# Mutating a minibinder against a DUF2914 domain-containing protein

The binding site on this bacterial DUF2914 domain-containing protein poses a mixed chemical problem. Its strands and loops present backbone hydrogen-bonding groups, aromatic rings, lysines and arginines close together. A helical binder must cover the nonpolar surface while supplying partners for the polar groups it shields from water.

Target sequence: MSKRSWLKYVLPALLLTTTAFAAGSAEVKVGTGIEKYEVTGASDSFTVAPNTRIYAATKVNGVEPGTVTVIWSKDGKEVSKTELKVPRSSYRTHAYRTFRTGDSGAWTAKLVGADGSELGSANFQVQVQ

Starting binder sequence: SDEEDAEDQFQESMLFYLVDLMEEGNPQPLAEVRKFFKDDASFERFEKRIPEFLEEYDLEFPQ

Computed backbone of the complex, before any changes:
Amino acid sequence: MSKRSWLKYVLPALLLTTTAFAAGSAEVKVGTGIEKYEVTGASDSFTVAPNTRIYAATKVNGVEPGTVTVIWSKDGKEVSKTELKVPRSSYRTHAYRTFRTGDSGAWTAKLVGADGSELGSANFQVQVQ
Amino acid sequence: SDEEDAEDQFQESMLFYLVDLMEEGNPQPLAEVRKFFKDDASFERFEKRIPEFLEEYDLEFPQ
């Protein structure tokens, strides 16, 4: 008998090539303020006094309504999270973090969906002085 | 503290959601927002801060 059983394993592999839906996506911009839905003072490098807010504004697309999370990481380590309500699949919202003495470093604001998938991110530098 | 940021951030996010609900013409926007608060006391603290958030972010309720 021939080894035709190997051909059946090829069919499952073909199905795997069609299974992934693209996750939603997000633009993430960081700045020193917010006017309605846009950051002000946009930059990828900040020198700020202690207790200054840095905002992450986002436009989310293709996401099921629910909650998304901004993960604030310093030097590759998660420091805090901000949960955001996204009431529809295309939505503008923002988060912020207050930066304090000891928060100088390389930061990422990463937006993740409810399933933990990355929707978008922004990298920035902070010097607190 | 990060905990103080969390409460302020939650209240601010609820303000922006409230504004969006009103722009959409939701018939009971405050009732929708109330659903995300643990109790009436926390919701009342939010309501009292609404004018402060509107001024801080230069926002107006639609209409």
């Amino acid at each position: 008998m021939s080894k035709r059983s190997w051909l059946k394993y090829v069919l499952p592999a073909l199905l795997l090539t069609t299974t992934a839906f693209a996750a939603g996506s997000a633009e993430v911009k960081v700045g020193t303020g917010i006017e309605k839905y846009e950051v002000t003072g946009a930059s990828d490098s900040f020198t700020v006094a202690p207790n200054t807010r840095i905002y992450a504004a986002t436009k989310v697309n293709g996401v099921e309504p629910g909650t998304v999370t901004v993960i604030w990481s310093k030097d590759g380590k998660e420091v805090s999270k901000t949960e955001l309500k996204v009431p529809r699949s295309s939505y503008r919202t923002h988060a912020y973090r207050t930066f304090r003495t000891g928060d100088s470093g390389a930061w990422t604001a990463k937006l993740v969906g409810a399933d933990g998938s990355e929707l978008g991110s922004a990298n920035f530098q902070v010097q607190v002085q | 503290s990060d905990e103080e940021d969390a409460e302020d951030q939650f209240q601010e996010s609820m303000l922006f959601y409230l504004v969006d609900l009103m722009e959409e013409g939701n018939p009971q926007p405050l009732a929708e927002v109330r659903k995300f608060f643990k109790d009436d006391a926390s919701f009342e603290r939010f309501e009292k801060r609404i004018p402060e958030f509107l001024e801080e972010y230069d926002l107006e309720f639609p209409q």

The binder has 63 residues and three helices, and meets the target mainly through helix 1. Each candidate is made from, and compared with, the working design, meaning the best sequence so far. All structures and binding effects here are computed rather than measured.

## D8N+Q11L

The predicted outcome of D8N+Q11L for engagement of the target is no change. In helix 1, binder Asp8 only grazes target Arg53 and Tyr96, and binder Gln11 has no lasting partner. The candidate cannot be placed reliably, so its contacts are unknown, and the starting design stays.

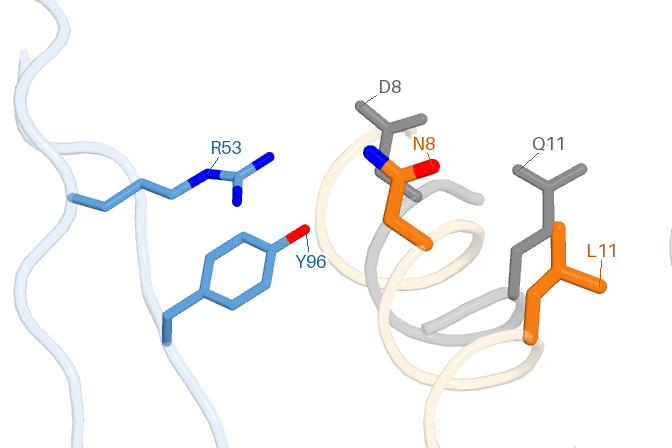
D8N+Q11L near target Arg53 and Tyr96, with old side chains in gray, new ones in orange and target residues in blue. Throughout, dashed lines are the polar contacts of just the one model drawn; the description keeps to bonds found in a majority of the models.

## D2Y+D8W+F36G

D2Y+D8W+F36G is likely a setback, and is dropped. The binder loses the Asp2 charge that pairs with target Arg97 and Arg100, and the Phe36 ring in helix 2 that lies against target Lys85. Either loss, or the bulky new tryptophan, could matter, but the candidate's pose is uncertain.

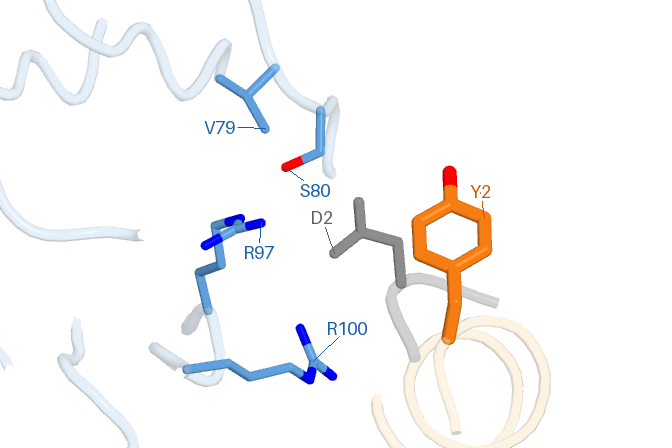
D2Y, overlaid on the earlier pose, near target Val79, Ser80, Arg97 and Arg100.

## S1D+D20Y+L59Y

With S1D+D20Y+L59Y, predicted binding weakens. In the working design, which stays, the backbone of binder Ser1 hydrogen-bonds to target Arg100, binder Asp20 hydrogen-bonds to target Tyr37, and binder Leu59 brushes target Lys36. Tyrosine may fit poorly at position 20, though no dependable pose shows this.

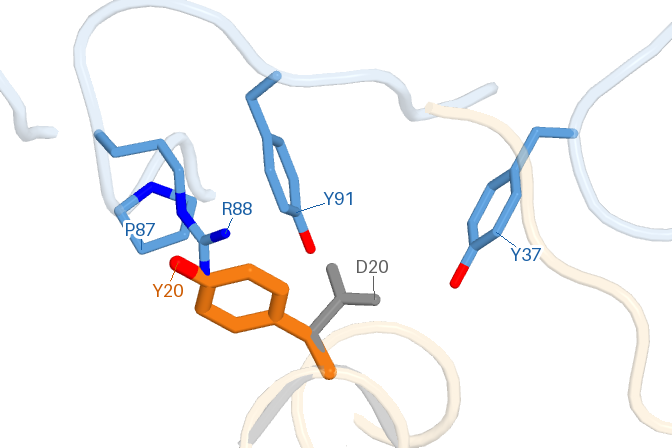
D20Y, overlaid on the earlier pose, near target Tyr37, Pro87, Arg88 and Tyr91.

## Q9S

The sequence containing Q9S is predicted to bind far more tightly, and becomes the working design. Binder Gln9, in helix 1, rests against target Thr82, Ala95 and Tyr96 and hydrogen-bonds to the Tyr96 backbone. Serine keeps that bond and the Ala95 contact with a much shorter side chain.

Binder Ala6 now reaches target Thr82, and binder Asp5 settles against target Arg97 and Thr98, although binder Tyr57 loses its packing against target Tyr55. The smaller residue plausibly lets this end of the helix sit closer to the strand without giving up a backbone bond.

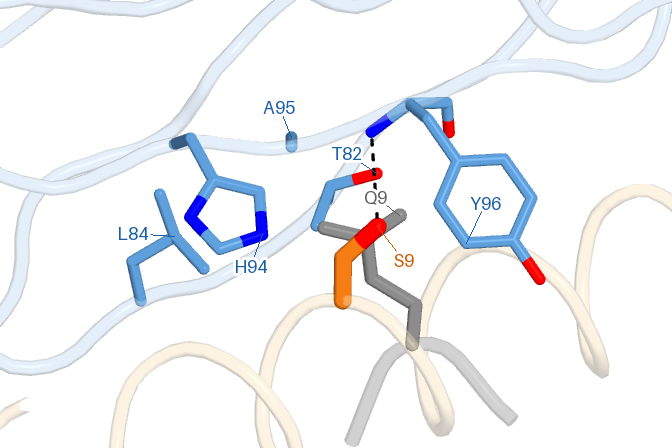
Q9S among target Thr82, Leu84, His94, Ala95 and Tyr96.

## S9A+Q11E+S13N

Per the model, S9A+Q11E+S13N probably lowers affinity, and it is not kept. Binder Ala9 still meets target Ala95 but has no hydroxyl for the target's Tyr96 backbone. Binder Asn13 gains packing with target Leu84 and Lys85 and hydrogen bonds to target Thr93 and the Lys85 backbone, while position 11 remains unengaged. The lost bond may outweigh these gains, but the mutations are not separated.

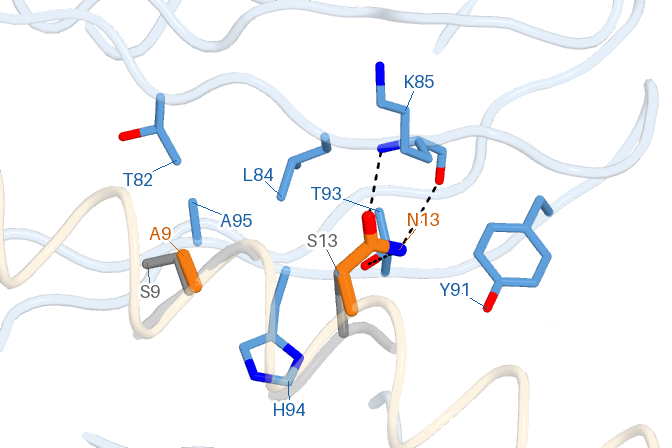
S9A+S13N near target Leu84, Lys85, Thr93 and Ala95.

## Y17F+E23N

The computed outcome of Y17F+E23N is essentially no change, so the working design stands. Binder Phe17 keeps the tyrosine's contacts with target Pro87 and Tyr91, adding contact with target Arg88 and a bond from its own backbone to Tyr91. Binder Asn23 loses the salt bridge to target Lys36. These effects may cancel, or each may be small.

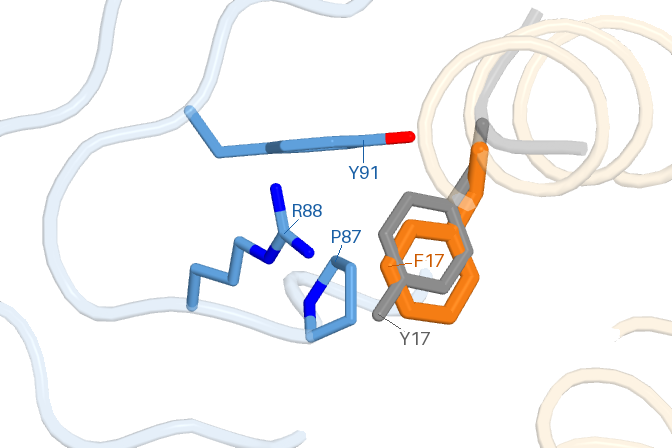
Y17F beside target Pro87, Arg88 and Tyr91.

## S1Y+Y17Q+D20Y

S1Y+Y17Q+D20Y is predicted to be a large setback, and is discarded. Binder Ser1 has little contact to lose, but binder Tyr17 covers target Pro87 and Tyr91, and binder Asp20 bonds to target Tyr37. Polar glutamine may cover that patch poorly, and D20Y again appears in a weaker candidate. Without a reliable pose, both explanations are tentative.

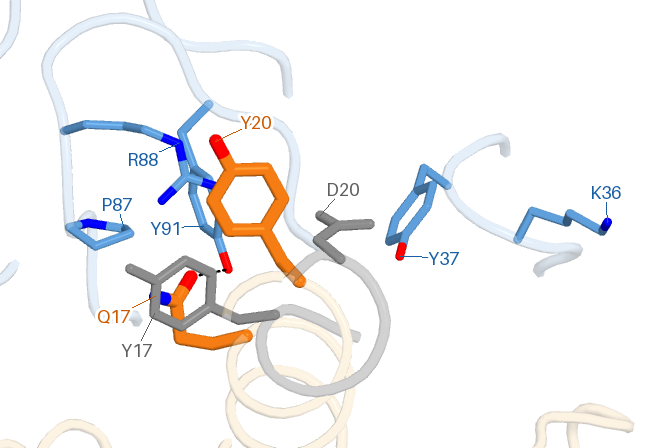
Y17Q+D20Y near target Tyr37, Pro87, Arg88 and Tyr91.

## S1T+F16N+V19I

With S1T+F16N+V19I, modelled binding weakens, and the working design stays. Binder Phe16 lies against target Lys36 and His94, whereas asparagine meets target Tyr37 instead. Binder Glu12 also loses contact with target Tyr96. Positions 1 and 19 remain peripheral, which suggests that the lost nonpolar surface at 16 is the main cost.

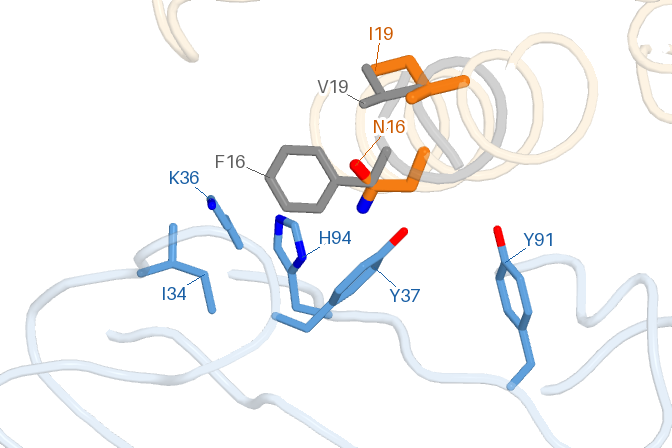
F16N+V19I near target Lys36, Tyr37 and His94.

## D20E

The sequence containing D20E is expected to bind about as tightly as before, and is not adopted. The longer acid gives up its hydrogen bond and packing with target Tyr37 for a salt bridge with target Arg88, apparently an even exchange.

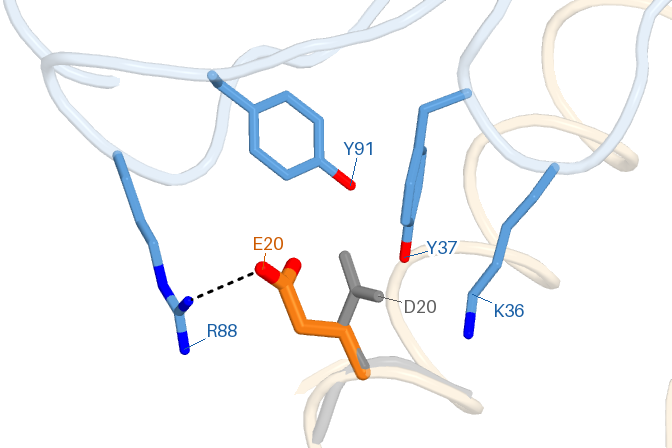
D20E near target Tyr37 and Arg88.

## K48R

Per the model, K48R probably does not alter affinity. The mutation preserves a positive charge in helix 3, where neither side chain makes lasting contact with the target. Lysine stays.

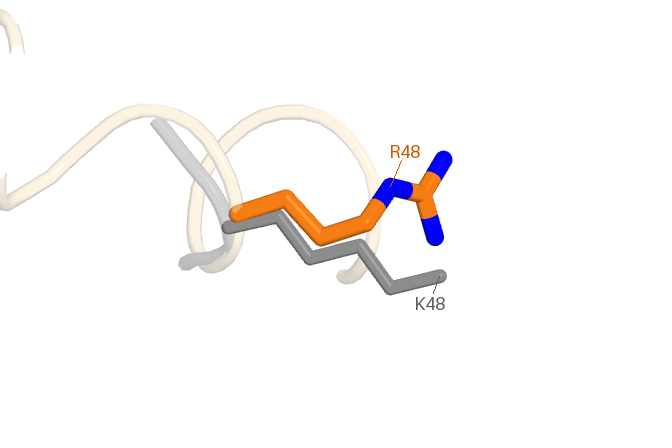
K48R, with no target residue close enough to be drawn.

## D5T+E24Y

The predicted outcome of D5T+E24Y is a large loss, and it is rejected. Binder Thr5 still lies along target Tyr96, Arg97 and Thr98, but loses the aspartate's hydrogen bonds to the Thr98 backbone and side chain. The salt bridge to target Arg100 becomes a hydrogen bond.

Binder Tyr24 forfeits the bridge to target Arg88, which binder Asp20 takes up. Binder Ala6 and Asp8 also release target Thr82 and Tyr96, respectively, suggesting that the start of helix 1 is less well seated.

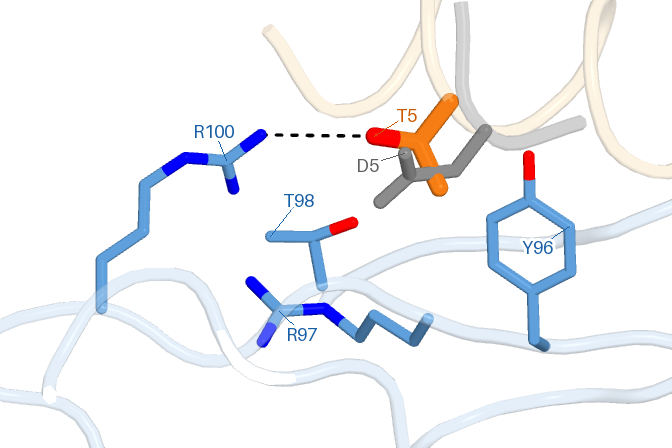
D5T beside target Tyr96, Arg97, Thr98 and Arg100.

## D8N+F16L+Y17M

D8N+F16L+Y17M is likely an improvement, and all three mutations carry forward. Binder Asn8 retains the hydrogen bond and packing with target Tyr96. Binder Leu16 keeps target Lys36 but leaves His94, and binder Met17 covers target Pro87 and Tyr91 as tyrosine does.

Elsewhere, binder Tyr57 gains hydrogen bonding to target Arg53, while binder Glu12 loses its links to target Arg53 and His94. Flexible nonpolar side chains may fit here better than rings, but the contacts do not single out a cause.

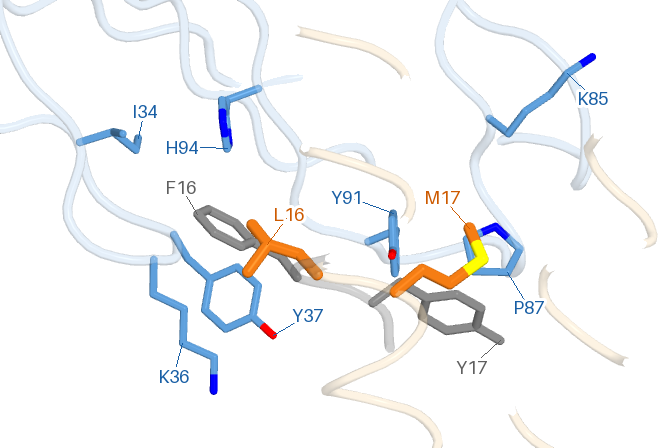
F16L+Y17M near target Lys36, Pro87, Tyr91 and His94.

## E24T+F36Q+Y57R

With E24T+F36Q+Y57R, computed binding weakens, and the candidate is set aside. Binder Tyr57, in helix 3, rests on target Ile34 and hydrogen-bonds to target Arg53 and Tyr55; arginine merely skims target His94. Binder Gln36 trades packing against target Lys85 and Pro87 for a hydrogen bond to Lys85, and binder Thr24 loses the bridge to target Arg88. Helix 1 gains contacts nearer its start but sheds others with target Lys36 and Tyr37, so the cost is probably shared.

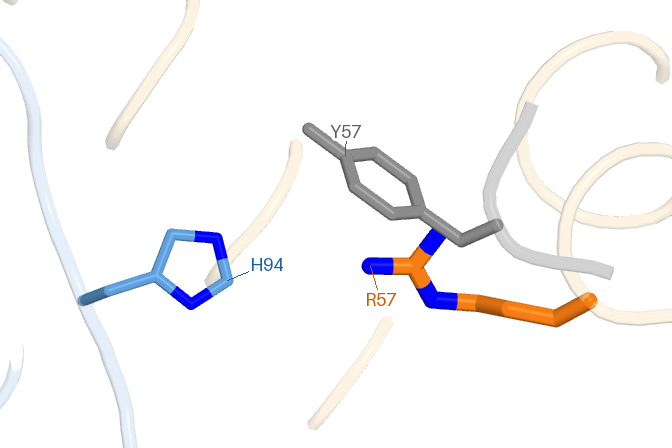
Y57R near target His94, with the old binder overlaid on the new pose.

## D20E with Asn8, Leu16 and Met17

The sequence containing D20E is predicted to bind with similar tightness in this background too. Glutamate again exchanges target Tyr37 for target Arg88, so either acid seems acceptable. Aspartate stays.

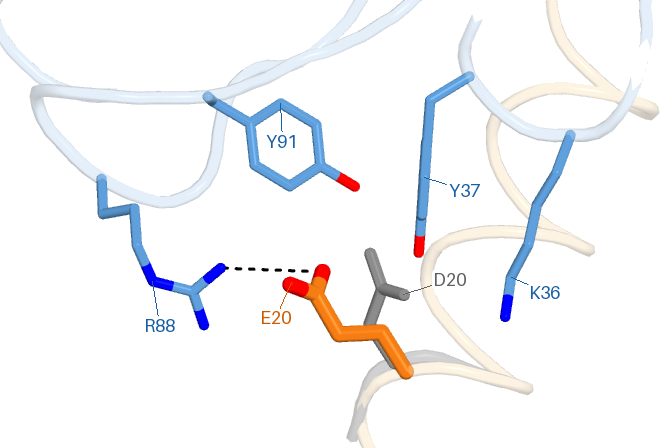
D20E among target Lys36, Tyr37, Arg88 and Tyr91.

## D5L

Per the model, D5L probably lowers affinity sharply, and it is not kept. Leucine resembles aspartate in shape, but its side chain can neither hydrogen-bond to target Thr98 nor pair with target Arg100. Although the candidate has no trustworthy pose, this single mutation suggests that binder Asp5 matters for its polar chemistry.

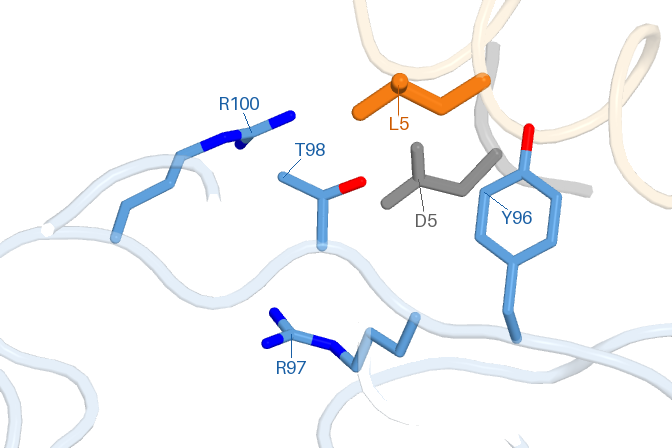
D5L near target Tyr96, Arg97, Thr98 and Arg100.

## S42D+F61L

The predicted outcome of S42D+F61L is an improvement, and both mutations enter the working design. Neither binder position 42, in helix 3, nor 61, in the terminal loop, steadily contacts the target before or after. The contacts do not explain this gain.

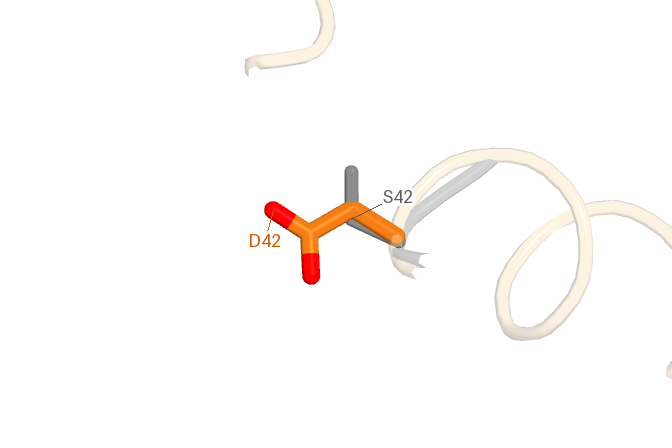
S42D, with no target residue near enough to be shown.

## D5E+N8V+L16A

D5E+N8V+L16A is likely a large setback, and is not adopted. Binder Glu5 keeps the bonds to target Thr98 and restores a bridge to target Arg100 that the working design now lacks. Binder Val8, however, loses the bond to target Tyr96, and binder Ala16 no longer reaches target Lys36.

Binder Ala6 leaves target Thr82, and binder Ser9 shifts its packing from target Ala95 to Tyr96. The new salt bridges, including one from binder Glu12 to target Arg53, apparently cannot compensate for a poorer fit.

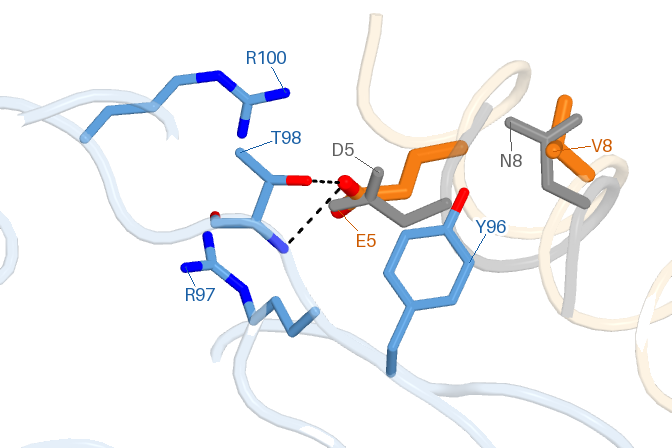
D5E+N8V beside target Tyr96, Arg97, Thr98 and Arg100.

## D8N+Q9S+F16L+Y17M+S42D+F61L

The best design overall combines these six mutations. It is predicted to bind far better than the start, and its interface is modelled with confidence.

Final binder sequence: SDEEDAENSFQESMLLMLVDLMEEGNPQPLAEVRKFFKDDADFERFEKRIPEFLEEYDLELPQ

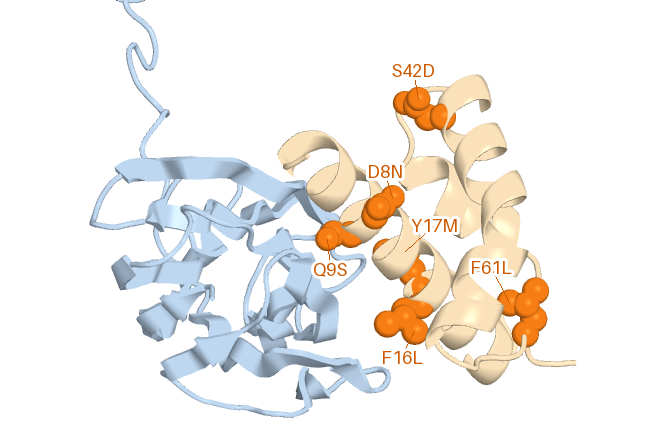
The final complex, with the target in pale blue, the binder in pale orange and the mutated side chains as orange spheres.

The predictions favor a binder whose first helix fits closely against the target strand from Ala95 to Thr98. The clearest evidence supports aspartate at binder position 5, bonded to target Thr98, and a small hydrogen-bonding serine at 9, facing the target's Tyr96 backbone.

Combined mutations suggest, less firmly, a hydrogen-bonding side chain at binder position 8 and nonpolar bulk at 16 and 17, such as leucine and methionine. They also support keeping binder Phe36 against target Lys85 and Pro87, and binder Tyr57 against target Ile34, Arg53 and Tyr55. Acids at binder positions 2, 23, 24 and 56 meet the target's basic residues, although the one at 23 may be dispensable, and either acid serves at 20.

The predictions disfavor leucine at 5, and prefer serine to the longer glutamine at 9. More tentatively, they argue against threonine at 5, tyrosine at 20, a small or polar residue at 16, glutamine at 17, and side chains that give up the hydrogen bonds at 8 and 9.